Mutating a minibinder against a Photorhabdus lectin domain

The target is a calcium-mediated lectin domain-containing protein from Photorhabdus, possibly just one domain of it: MTAYANTNIPQTVKVYIDNLLVDTLTGKGQNNLMATKAYTSGTGKICIEIEGDGKPCKLRYFDNIFDGKPGTAIISAENGTNDNYNDSVVFLNWPLT

Our starting binder has 84 residues: SEERRLQFEQQKQILDAFENNPDGDEASRVLKEGIKAPDKSGNIEVKDASREDGLMTFEEMIKFFQDPNVRQMMRDHLQRMAQQ

The site is largely made of strands. Binder residues 43 to 47 run alongside target I46 to I48, and the following loop pairs with the backbone of target Y61. The binder's third helix covers target F62 and I74, its fourth reaches target Y4 and F91, and its first lies near target G71 and T72.

Every structure and binding outcome here is a computational prediction, and none has been measured. Mutations are always in the binder, and each variant is compared with the current lead, initially the starting design.

1. E45S/S50N is about as likely to bind as the starting design, by the model. On the binder's strand, serine gives up a salt bridge to target K45 but keeps the backbone hydrogen bonds to target I46 and I48. Loop residue N50 only grazes target K58. The strand pairing seems to matter more than the charge.

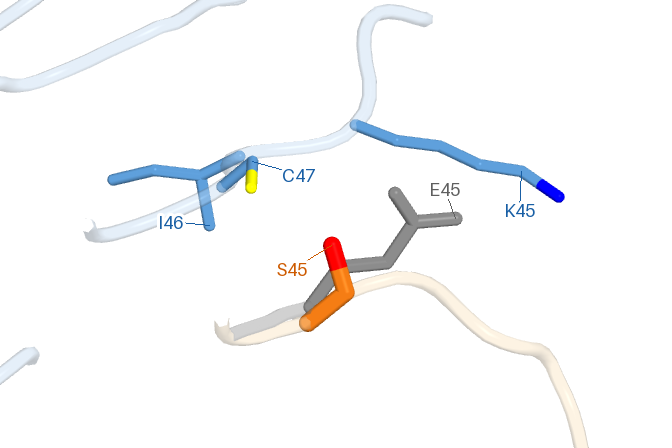
E45S beside target K45, I46 and C47, with the old side chain in gray, the new one in orange and target residues in blue. Here and below, any dashes link polar atoms that lie close in one sampled model; the discussion ignores those that don't recur across predictions.

2. Q10F/K47Y leaves the predicted chance of binding much the same. In the first helix, F10 trades a hydrogen bond to target N64 for contact with target F62, N64, F66 and T72. Y47 keeps the strand pairing but leaves target C47. The added aromatic surface brings no net benefit.

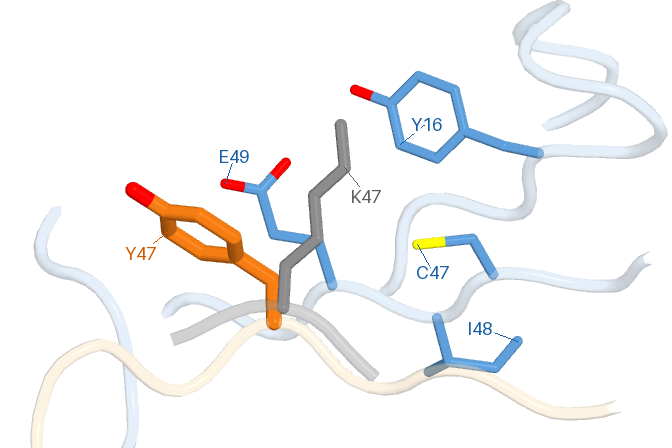
K47Y with target Y16, C47, I48 and E49.

3. With Q11D/N69T, the model again sees little difference. The shorter D11 still hydrogen-bonds to target T72 but no longer to N93, and T69, in the fourth helix, loses the bond to target Q30. Neither lost bond looks essential.

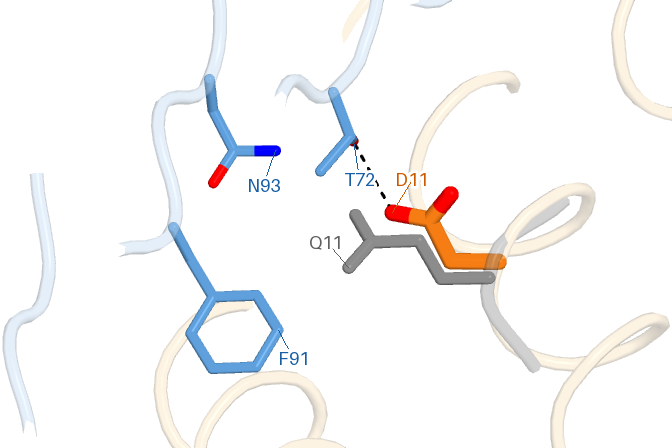
Q11D with target T72, F91 and N93.

4. Q11F/V46P comes out level with the current lead in predicted binding. F11 replaces hydrogen bonds with contact against target T72 and I74, while proline gives up valine's snug fit against target L59, Y61 and I75. A gain may offset a loss, but the pair cannot tell us.

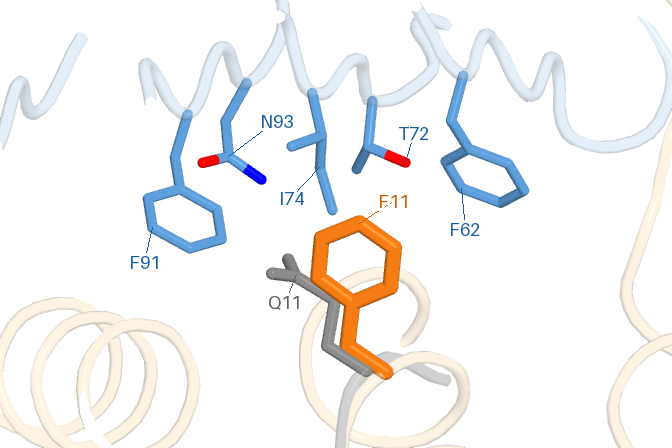
Q11F with target F62, T72, I74, F91 and N93.

5. L6I/M56I is less likely to bind, by the model. In the first helix, I6 loses leucine's contact with target F66. In the loop, I56 keeps the backbone bond to target Y61 but no longer reaches R60. Isoleucine branches close to the backbone and may fit here less well than flexible methionine, though either mutation could be responsible.

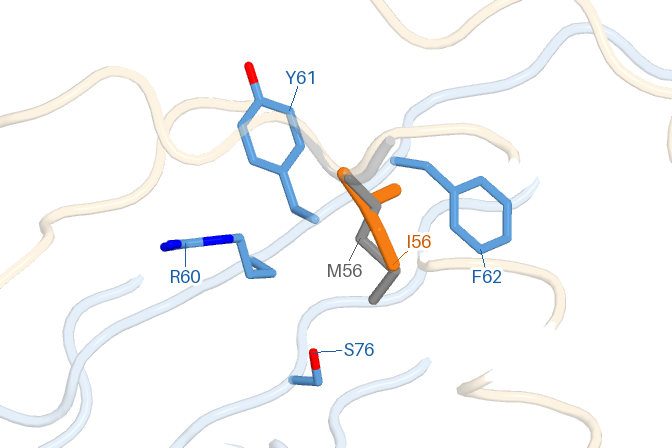
M56I with target R60, Y61, F62 and S76.

6. For R51I/M73K, binding becomes far less likely, and the model cannot place the binder reliably. Loop residue R51 had sat near the like charge of target R60, and M73, in the fourth helix, had nestled among target Y4, N6, N31 and V89. Burying a lysine there could be costly, but without a dependable structure that remains a guess.

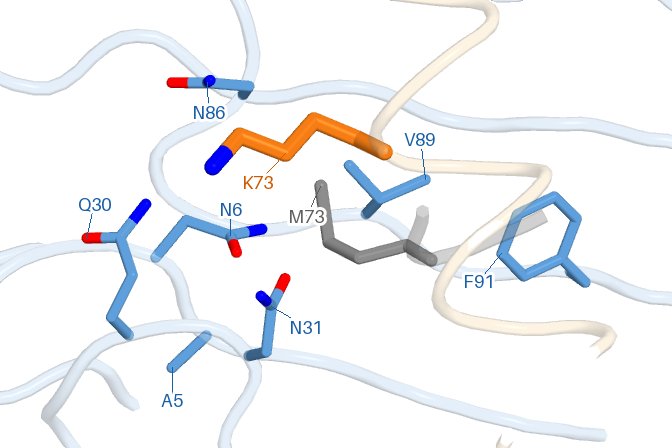
M73K with target A5, N6, Q30, N31, N86, V89 and F91.

7. V46M/M56T lowers the predicted likelihood of binding. M46 still meets target L59 and Y61 but loses I75. T56 hydrogen-bonds to the backbone of target Y61, yet of methionine's packing against target R60, Y61 and F62, only F62 remains. Thinner hydrophobic coverage may explain the decline.

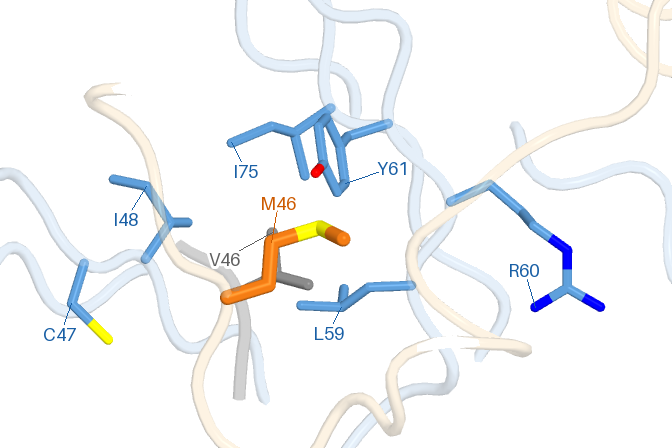
V46M with target C47, I48, L59, R60, Y61 and I75.

8. R4K/L55K is neither more nor less likely to bind, by the model. K4 drops arginine's hydrogen bond to the backbone of target P95. In the loop, K55 stays against target Y61 and adds a salt bridge to D63. Lysine's long stem and charged tip suit those neighbors, although the pair gains nothing overall.

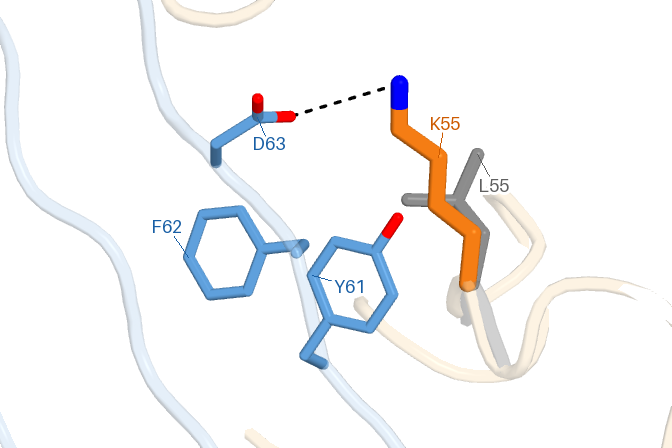
L55K with target Y61, F62 and D63.

9. P38S/E45S makes no appreciable difference to predicted binding. S38 brings its loop against target N64 and F66, while the binder's first helix loses some contacts. S45 again preserves the strand pairing, further suggesting that the salt bridge to target K45 is dispensable.

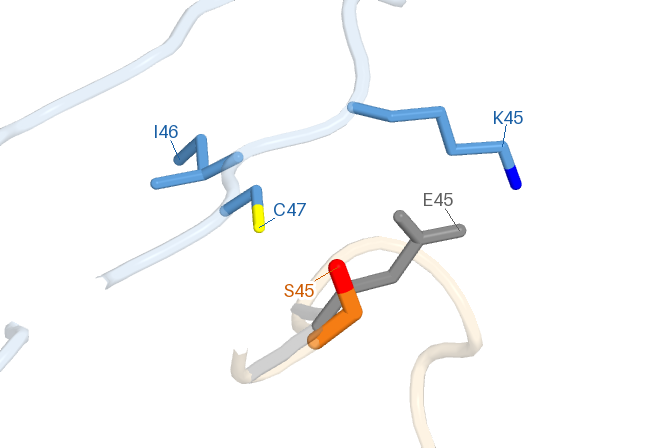
E45S with target K45, I46 and C47.

10. The model rates A37N/N43V about as likely to bind as the current lead. Loop position 37 remains at the fringe, near target I65. V43 loses contact with target W94 but retains the backbone bond to I46, which needs no particular side chain.

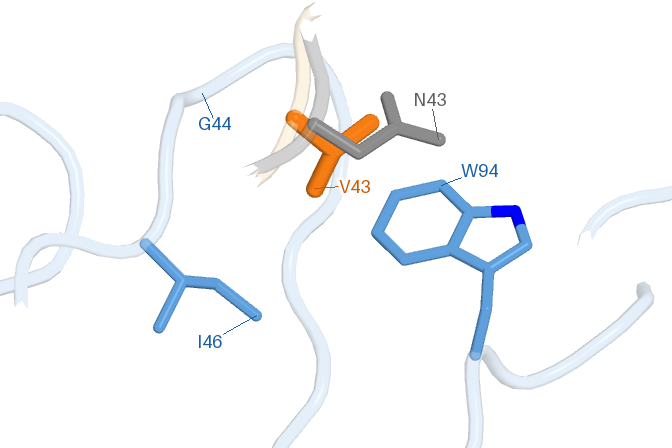
N43V with target G44, I46 and W94.

11. After I35T/R80S, predicted binding holds steady. The smaller T35 withdraws from target F62, and S80, in the last helix, gives up arginine's contacts with target Y4 and L33. Both positions appear peripheral.

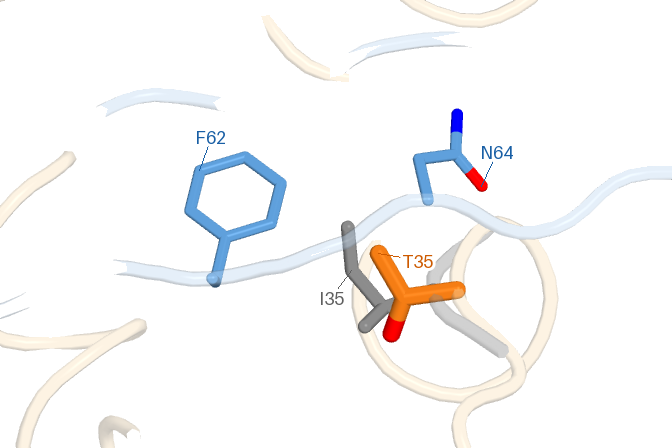
I35T with target F62 and N64.

12. A37R/D48F is predicted to be less likely to bind. Both loop positions make only glancing contact before and after, R37 with target I65 and F48 with target Y61. The binder's first helix loses some contacts, but similar losses were tolerated earlier, so the contacts offer no clear explanation.

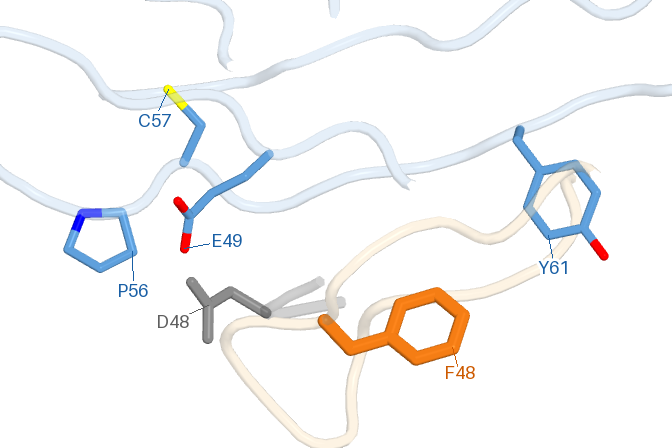
D48F with target E49, P56, C57 and Y61.

13. Q13S/I44L is more likely to bind, by the model, and becomes the current lead. Position 13 makes no lasting target contact with either residue. On the strand, L44 keeps target Y61, I75 and W94 while losing A73 and L92, and binder R4 gains a bond to the backbone of target N93. Leucine's shape may suit this hydrophobic pocket better, although an indirect effect of S13 is possible.

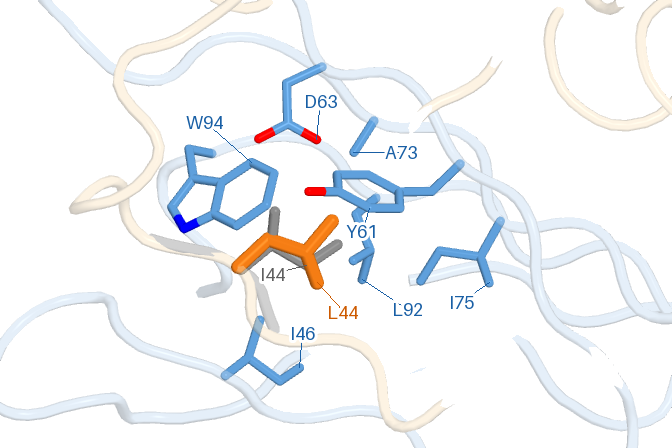
I44L with target I46, Y61, D63, A73, I75, L92 and W94.

14. With Q7I/L44F, the modelled chance of binding falls. F44 reaches more of the pocket, adding target D63, A73 and L92. However, I7 cannot make glutamine's hydrogen bonds to target N93 and the backbone of G71 and W94, and binder R4 loses its bonds too. The cause could be a loosened first helix, a crowded pocket, or both.

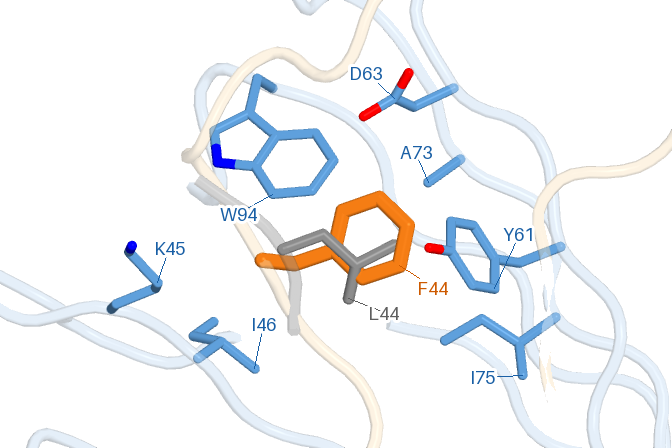
L44F with target K45, I46, Y61, D63, A73, I75 and W94.

15. N43W/M56I is less likely to bind than the current lead, by the model. W43 spreads over target I46, A73, L92 and W94, while binder L44 loses W94, suggesting competition for space. I56 keeps methionine's contacts this time, so contacts alone do not implicate it, although every variant replacing M56 has fared worse.

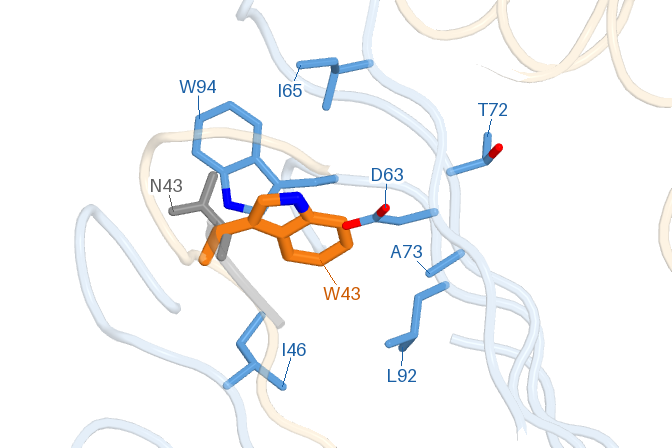
N43W with target I46, D63, I65, T72, A73, L92 and W94.

16. L55R/H77Y raises the predicted likelihood of binding and takes over as the current lead. R55 lies against target Y61 and forms a salt bridge with D63. In the fourth helix, Y77 trades histidine's hydrogen bonds to target T2 and N93 for broader ring contact across T2, Y4 and F91. Binder K36 and A37 also engage target N64 and I65. Lysine made the same salt bridge without a net gain, which may point to tyrosine, but neither mutation is tested alone.

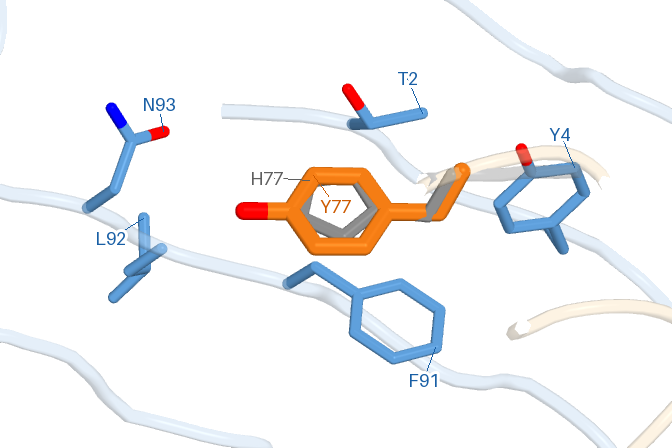
H77Y with target T2, Y4, F91, L92 and N93.

17. F64A/M81F is far less likely to bind, by the model. In the third helix, F64 had filled the space among target F62, I74, S76 and V89, and alanine reaches none of them. F81, near the binder's end, gains contact with target N93. The emptied hydrophobic patch is the likeliest cause.

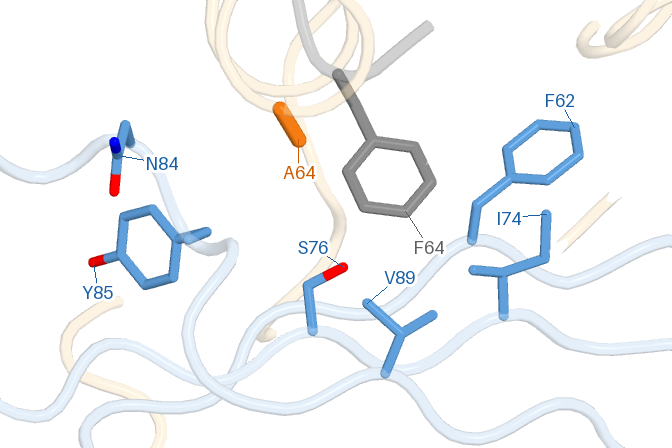
F64A with target F62, I74, S76, N84, Y85 and V89.

The best design overall is variant 16, which carries Q13S/I44L/L55R/H77Y and is far more likely to bind than the start, by the model, with a confidently predicted interface: SEERRLQFEQQKSILDAFENNPDGDEASRVLKEGIKAPDKSGNLEVKDASREDGRMTFEEMIKFFQDPNVRQMMRDYLQRMAQQ

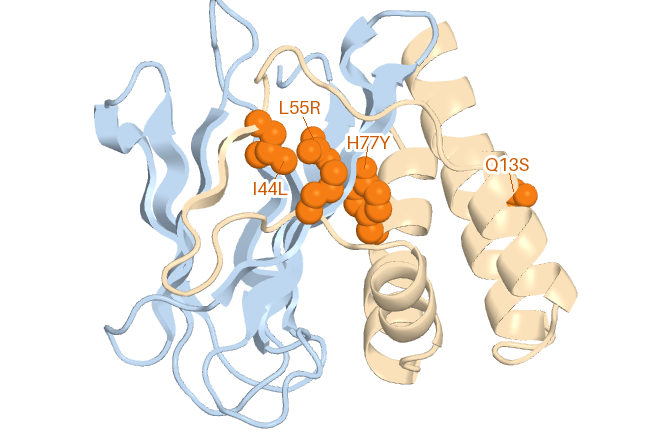
The final complex, with the target in pale blue, the binder in pale orange and side chains that differ from the start as orange spheres.

So what does this target want? Mutations came in pairs, so individual preferences are inferred. The predictions favor backbone pairing with target I46, I48 and Y61, supported by hydrophobic binder side chains: leucine at 44 in the pocket by target I75 and W94, methionine at 56 across target R60 to F62, phenylalanine at 64 over target I74, and methionine at 73 by target V89. They also favor tyrosine at 77 against target Y4 and F91, together with arginine at 55 near target D63, and keeping glutamine at 7 for its bonds to the target backbone.

Binder positions 11, 35, 45 and 80 look tolerant. The predictions argue against shrinking 64, charging 73, putting isoleucine or threonine at 56, or adding large aromatics at 43, 44 or 48. Touching more of the target does not by itself improve predicted binding.